# Substitutions in an antibody Fv against a Butyricimonas plasmid stabilization protein

The target was a plasmid stabilization protein from Butyricimonas: MEVIWTKKAIESFKELAFYLNNSFGKDITASIIGKVTRRVNDLLRNPLLGKEYESSNFLKYEFRFFVINKQTKVFYFIQGEFVYIVLVFDVRQDIRRIHEMLSSIK

The starting VH and VL, each numbered sequentially: VH: EVQLVESGGGLVKPGGSLRLSCAASGFTFSDYTMHWVRQTPEKRLEWVATINLGGGYTYFPDSVKGRFTISRDNAKNSLYLQMNSLRAEDTAVYYCARLVTPAERYSGEAMGVWGQGTTVTVSS VL: DIVMTQTPLSLSVTPGQPASISCKSSQRPPVEDDSNALNWYLQKPGQSPQLLIYYVSNRASGVPDRFSGSGSGTDFTLKISRVEAEDVGVYYCMQRSQFPFTFGGGTKVEIK

Predicted structure:
């Protein structure tokens, strides 16, 4: 398995880093970013590690997610030899936009 | 600090075999997918092999599939390329590379890292 | 296999002037929402390739801000706002969106 980050995933990850740094400082930000990176690496060994996103029935892909520190969700799907990271999102941001953001993945 | 050092290149006749090695240092080798990329005498870059973190998945282009084997020893921080049934068109500088983007290891430390290369010449 | 076509094959640039390099892929990536694992590398004379840009537009660590990448779909561009002597070498694009991974043919940049 190889990993690919979508443009939305990269942008949302940068936005998360900015949010965390402004709210909690650089040490907490570095810790959470490190955990995200390690969990993404775990997907290369076990792509089914995350929970199924139950609303995927109306979406193009079967999305999965995992949670970091009860707050940060990482959404992905599996296709062929690739794990696609599509969204990195803190639930304290606007959670209602998750379905909208996932539905834009074509 | 982060280094990849290839070895094992040389002159070999068509149909021959050669084993390349790559020693990694300065990073947690077992955390990265590793690649072999070659540069032909015409300066074209060609991807030739990929191996995942644990070594369970390997990938090759059709041009080398069935002739080349990629392996790794995470305990020794080492990557290998076994090349069999060599052809003139396999003549190139062979690089081991960490092609993984910074997004896979977000922290500003992510770099595309290539070794210095080892030369393989396949000639009669 | 995805063919990556770079133009021009070579550039001769006056120091301080801009440069632009095009990379076109023969196919869009499988995931339409810009899952563009498209990288740019520079190989300086006598050196191994080094990463400049990853995922179309992201500068690698230590890469000056005079380098920028853009594009979508099948069309990608690397721009150097002011070429310096240290920027000479061969520039390659590479796609990692589909196996087999493929490189562009290279663009040689020289100083006039």
């Amino acid at each position: 398995m190889e990993v690919i980050w979508t443009k939305k995933a990269i942008e949302s990850f940068k936005e998360l880093a900015f949010y965390l740094n402004n709210s909690f400082g650089k040490d907490i930000t570095a810790s959470i970013i490190g955990k995200v990176t390690r969990r993404v690496n775990d997907l290369l060994r076990n792509p089914l590690l995350g929970k199924e996103y139950e609303s995927s029935n109306f979406l193009k892909y079967e999305f999965r997610f995992f949670v970091i520190n009860k707050q940060t969700k990482v959404f992905y799907f599996i296709q062929g030899e690739f794990v696609y990271i599509v969204l990195v999102f803190d639930v304290r941001q606007d959670i209602r936009r998750i379905h909208e953001m996932l539905s834009s993945i074509k | 600090e982060v280094q990849l050092v290839e070895s094992g290149g040389g002159l070999v006749k068509p149909g021959g075999s050669l084993r390349l090695s790559c020693a990694a240092s300065g990073f947690t080798f077992s955390d990265y997918t590793m690649h072999w990329v070659r540069q032909t005498p015409e300066k074209r870059l060609e991807w030739v092999a990929t191996i995942n973190l644990g070594g369970g998945y390997t990938y090759f282009p059709d041009s080398v599939k069935g002739r080349f084997t990629i392996s790794r020893d995470n305990a020794k921080n080492s990557l290998y390329l076994q090349m069999n049934s060599l052809r003139a068109e396999d003549t190139a500088v062979y690089y081991c590379a960490r092609l993984v983007t910074p997004a896979e290891r977000y922290s500003g430390e992510a770099m595309g890292v290539w070794g210095q290369g080892t030369t393989v010449t396949v000639s009669s | 296999d995805i063919v990556m076509t770079q133009t021009p094959l070579s550039l001769s640039v006056t120091p301080g002037q801009p440069a632009s390099i095009s990379c076109k892929s023969s196919q869009r990536p499988p995931v339409e929402d810009d899952s563009n694992a498209l990288n740019w590398y520079l190989q300086k004379p006598g050196q191994s390739p080094q990463l400049l840009i990853y995922y179309v537009s992201n500068r690698a660590s230590g890469v000056p801000d005079r380098f920028s990448g853009s594009g979508s779909g099948t069309d990608f561009t690397l721009k150097i706002s002011r070429v310096e002597a240290e920027d000479v070498g061969v520039y390659y694009c590479m796609q990692r969106s589909q196996f087999p991974f493929t490189f562009g043919g290279g663009t040689k940049v020289e100083i006039k």

The structures and binding effects described here, however plausible, are computed predictions rather than measurements.

## Aspartate in place of VH Thr50, leucine in place of VL Phe101

VH Thr50 grazed the target's Glu2, and VL Phe101 rested against its Phe82. Together, these substitutions produced far weaker predicted binding, so the starting design remained the parent sequence, the best so far and the basis for the next variant.

No reliable pose emerged. Aspartate may have repelled Glu2, or leucine may have covered Phe82 less well.

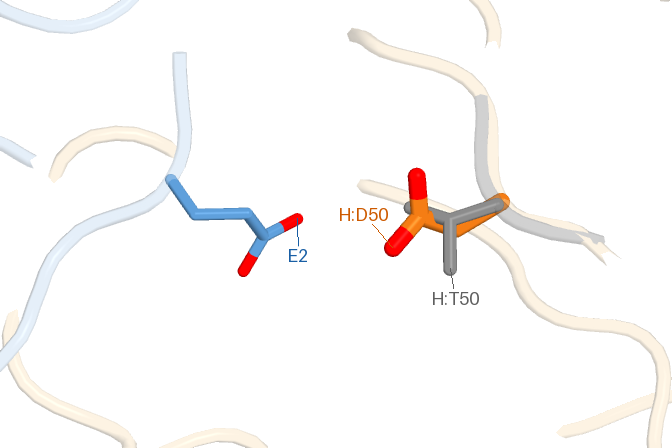
Aspartate (orange) in place of VH Thr50 (gray) near target Glu2 (blue), with the variant overlaid on the parent's pose. Each close-up shows one of several predicted models, with close polar atoms joined by dashes; a bond that most other predictions lack is treated as absent in the text.

## Arginine in place of VL Asp33, tryptophan in place of VL Tyr55

VL Asp33 touched target Ile105, while VL Tyr55 lay against Ile4, Trp5 and Ile10 and hydrogen-bonded to the Trp5 backbone. Following these substitutions, the target was predicted to be bound far worse than by the parent sequence.

The complex could not be modelled with confidence. Tryptophan lacks tyrosine's hydroxyl and needs more room, but the charge reversal could equally have been responsible.

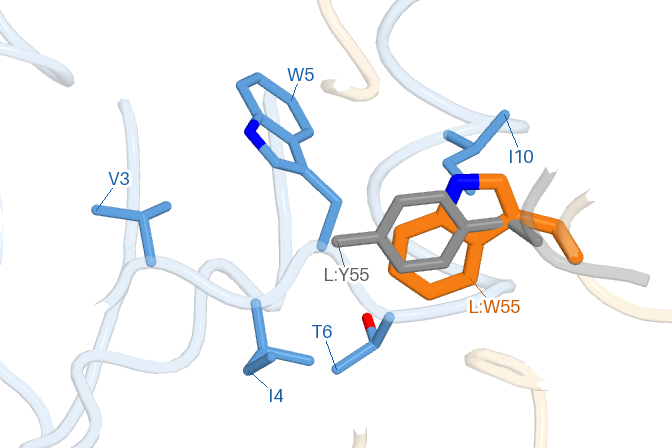
Tryptophan in place of VL Tyr55, with target Val3, Ile4, Trp5, Thr6 and Ile10.

## Leucine in place of VH Tyr106, lysine in place of VL Glu32

VH Tyr106, in CDR-H3, covered the target's helical residues Phe13, Lys14, Ala17 and Ile33; VL Glu32 only brushed its Lys106. When introduced into this binder, the pair had essentially no effect on predicted binding and was not kept.

Leucine held all those contacts except Ala17, and the new lysine lay against Lys106. This largely hydrophobic patch may not require an aromatic ring at VH 106.

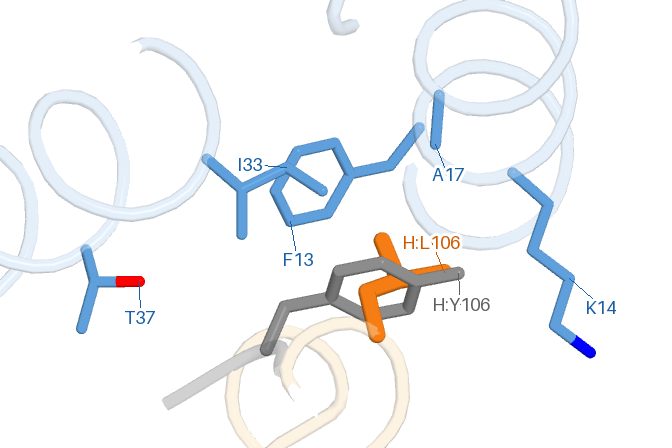
Leucine in place of VH Tyr106, with target Phe13, Lys14, Ala17, Ile33 and Thr37.

## Isoleucine in place of VH Tyr59

VH Tyr59, in CDR-H2, leaned on target Glu81 and hydrogen-bonded to both that residue and the Met1 backbone. For the isoleucine variant, predicted binding deteriorated.

Its position on the target was uncertain, but isoleucine's side chain can form neither hydrogen bond, a likely reason for the decline.

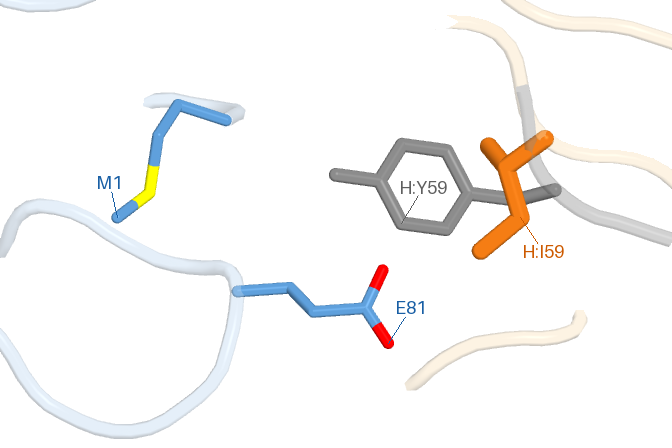
Isoleucine in place of VH Tyr59, with target Met1 and Glu81.

## Tyrosine in place of VH Thr33

VH Thr33, in CDR-H1, made glancing contact with target Glu2 and Leu44. After this substitution, the binder showed a large loss in computed affinity relative to the parent sequence.

There was no dependable pose to inspect. The space beside Glu2 and Leu44 may be too tight for a ring.

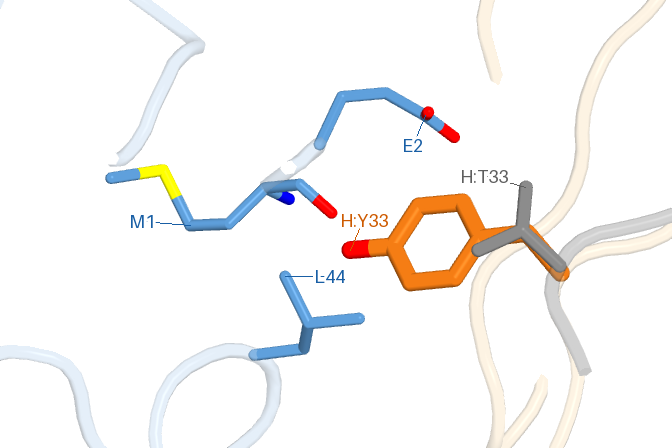
Tyrosine in place of VH Thr33, overlaid on the parent's pose, with target Met1, Glu2 and Leu44.

## Tyrosine in place of VH Thr33, glutamine in place of VL Asp34

The same tyrosine was paired with a change at VL Asp34, which touched target Lys7 and shared a backbone-to-backbone hydrogen bond with it. In this variant, the modelled association was far weaker than in the parent sequence.

Again the pose was unresolved. Tyrosine alone had caused a large loss, so glutamine's effect remained unknown.

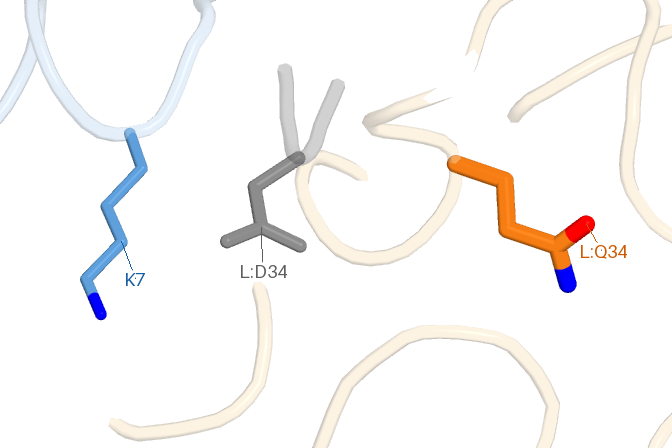
Glutamine in place of VL Asp34, overlaid on the parent's pose, with target Lys7.

## Isoleucine in place of VL Phe99

VL Phe99, in CDR-L3, nestled against target Glu2, Glu81 and Phe82. What isoleucine produced was much weaker predicted binding.

No trustworthy arrangement was found. Since both side chains are hydrophobic, the reach and flat face of the ring probably mattered.

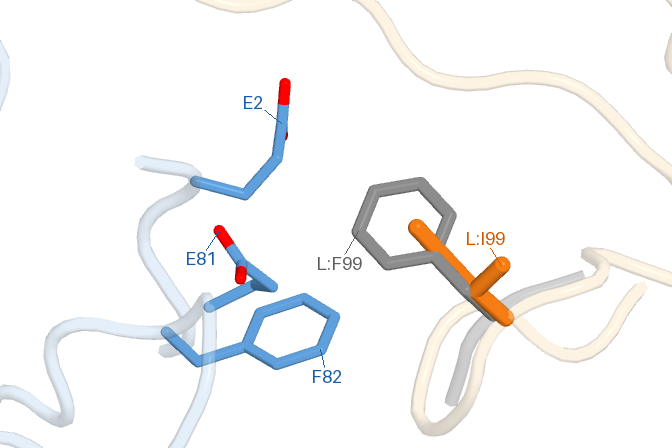
Isoleucine in place of VL Phe99, overlaid on the parent's pose, with target Glu2, Glu81 and Phe82.

## Lysine in place of VH Met111

VH Met111, in CDR-H3, had no lasting contact with the target. Following the change to lysine, the target was expected to be bound less well than by the parent sequence.

The pose was uncertain, and contacts do not explain the result. A charge here might have disturbed packing within the antibody.

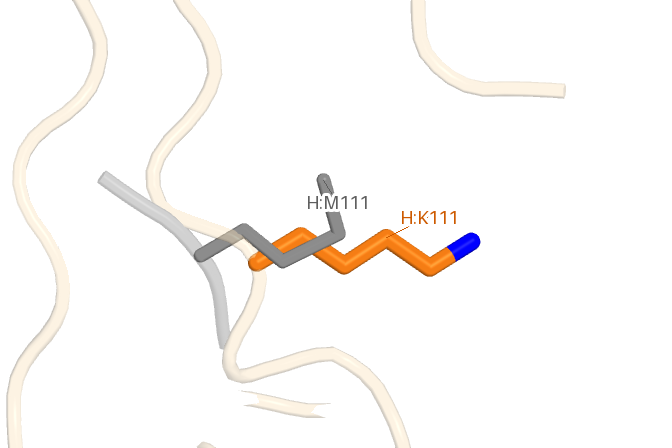
Lysine in place of VH Met111, with no target residue close enough to draw.

## Phenylalanine in place of VH Leu53, aspartate in place of VH Tyr59

VH Leu53 sat against the target's helical Asn41, Leu44 and Arg45, while VH Tyr59 hydrogen-bonded to its Met1 and Glu81. Introduced together, these CDR-H2 substitutions severely impaired predicted binding, leaving the starting design as the parent sequence.

No convincing complex resulted. Like isoleucine earlier, aspartate removed tyrosine's ring and hydroxyl, and it may also have repelled Glu81. Phenylalanine's share could not be separated.

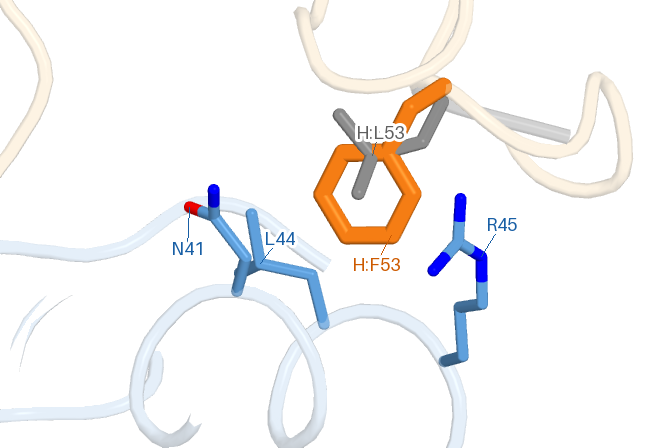
Phenylalanine in place of VH Leu53, overlaid on the parent's pose, with target Asn41, Leu44 and Arg45.

## Phenylalanine in place of VH Pro102, alanine in place of VL Asp34

VH Pro102, in CDR-H3, made no consistent target contact, whereas VL Asp34 engaged target Lys7. For this variant, predicted binding improved, and both substitutions entered the parent sequence.

Phenylalanine settled against target Trp5, Ile10, Phe13 and Lys14. Alanine traded Lys7 for target Tyr84, which VL Ser35 stopped touching, and VL Asp33 picked up target Thr6. Covering a hydrophobic patch with a ring is an appealing explanation, although neither substitution was tested alone.

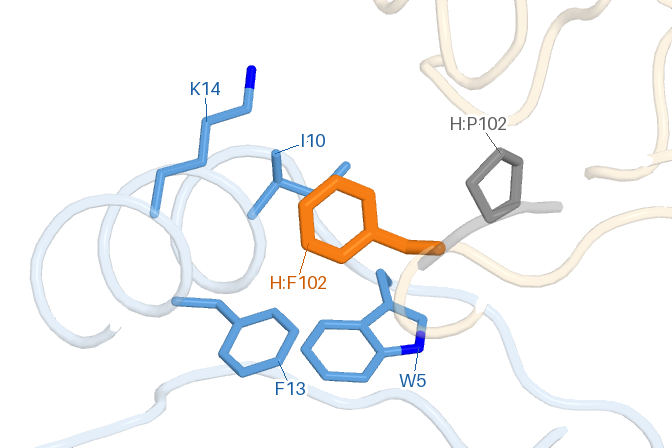
Phenylalanine in place of VH Pro102, with target Trp5, Ile10, Phe13 and Lys14.

## Valine in place of VL Tyr55

In the new parent sequence, VL Tyr55 of CDR-L2 touched target Trp5 and Ile10 and still hydrogen-bonded to the Trp5 backbone. After the change to valine, the binder lost predicted affinity.

Valine reached only Ile10, although VH Ala103 regained contact with Trp5. Tyrosine's length and hydroxyl probably suit this strand, a reading consistent with the earlier tryptophan variant.

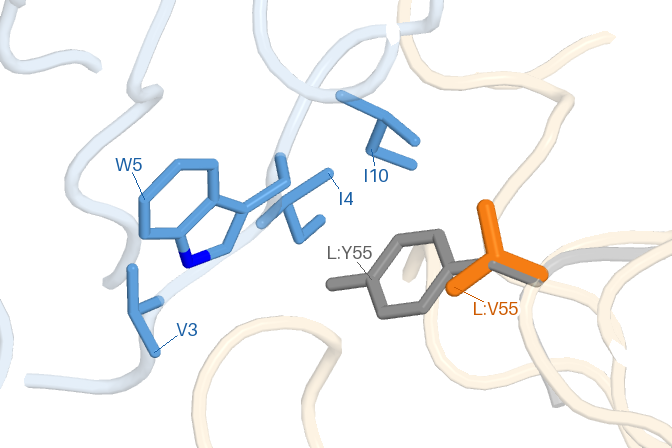
Valine in place of VL Tyr55, with target Val3, Ile4, Trp5 and Ile10.

## Tryptophan in place of VL Asn36

VL Asn36, in CDR-L1, also hydrogen-bonded to the backbone of target Trp5. In the tryptophan variant, modelled binding was far weaker than in the parent sequence.

Tryptophan found no stable contact, and VL Asp33 lost target Thr6. A compact amide apparently fitted beside the backbone where a bulky ring could not.

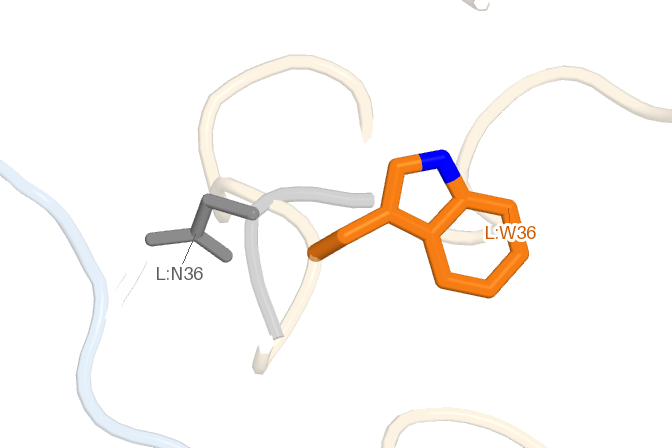
Tryptophan in place of VL Asn36, with the parent overlaid on the variant's pose and no target residue close enough to draw.

## Leucine in place of VL Ala34

VL Ala34, in CDR-L1, rested on target Tyr84. Leucine there produced far weaker predicted binding, so alanine stayed.

Leucine touched target Thr6, Phe77 and Ile105 and restored the backbone hydrogen bond with Lys7. However, VL Glu32 and Asp33 both lost hydrogen bonds to the backbone of target Lys106, and Asp33 left Thr6. The larger side chain seemingly gained its contacts at its neighbors' expense.

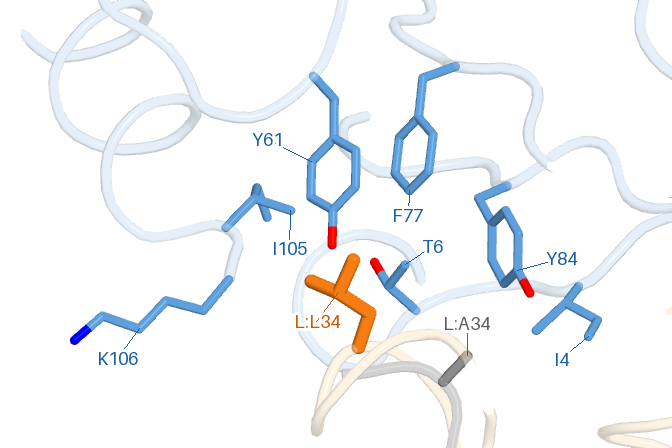
Leucine in place of VL Ala34, with target residues including Thr6, Phe77, Tyr84, Ile105 and Lys106.

## Arginine in place of VH Thr101

VH Thr101, in CDR-H3, had no persistent partner on the target. Following this substitution, the target was predicted to be bound better than by the parent sequence, and arginine was kept.

Arginine hydrogen-bonded to target Asn41, probably because it could span a gap that threonine could not. VH Asp31 also gained a salt bridge with target Arg45, and VL Asn36 a contact with Lys7, while VH Leu53 lost Asn41 and VL Phe99 lost Glu2. Some of the benefit may therefore have been indirect.

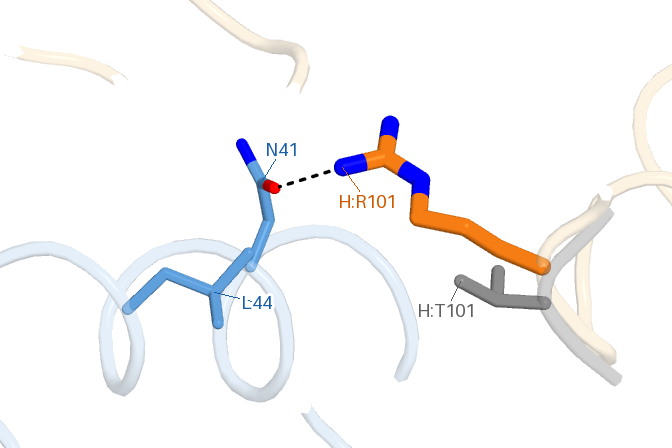
Arginine in place of VH Thr101, with target Asn41 and Leu44.

## The design with VH Arg101, VH Phe102 and VL Ala34

The best design carried these three substitutions and was predicted to bind far better than the start: VH: EVQLVESGGGLVKPGGSLRLSCAASGFTFSDYTMHWVRQTPEKRLEWVATINLGGGYTYFPDSVKGRFTISRDNAKNSLYLQMNSLRAEDTAVYYCARLVRFAERYSGEAMGVWGQGTTVTVSS VL: DIVMTQTPLSLSVTPGQPASISCKSSQRPPVEDASNALNWYLQKPGQSPQLLIYYVSNRASGVPDRFSGSGSGTDFTLKISRVEAEDVGVYYCMQRSQFPFTFGGGTKVEIK

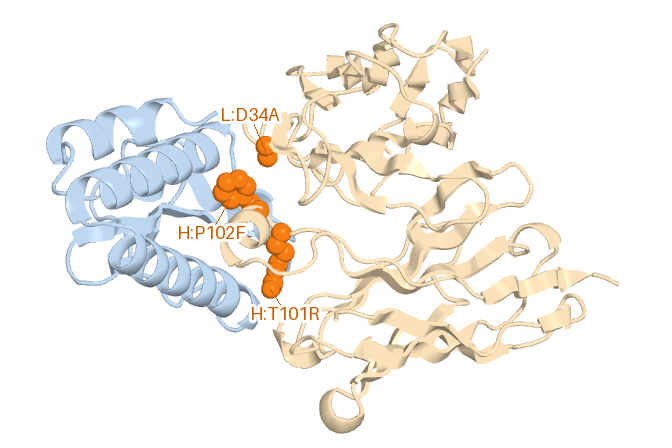
The final complex, with the target pale blue, the binder pale orange and side chains that differ from the start as orange spheres.

## What this target wants from a binder

The predictions favored aromatic rings at VL 99 and, less certainly, VL 101 against target Phe82. They also favored hydrophobic cover around target Phe13, supplied by VH Phe102 and Tyr106, though the evidence there came from paired substitutions.

The preferred polar groups had matching reach: VL Tyr55 and Asn36 for the target's Trp5 backbone, VH Tyr59 for Met1 and Glu81, and VH Arg101 for Asn41. Salt bridges from VL Arg96 to target Glu2 and VH Asp31 to target Arg45 appeared in the final model, but neither binder residue was varied.

The predictions argued against bulk at VH 33, VL 34 and VL 36, lysine at VH 111, and branched aliphatic replacements for the rings at VH 59, VL 55 and VL 99.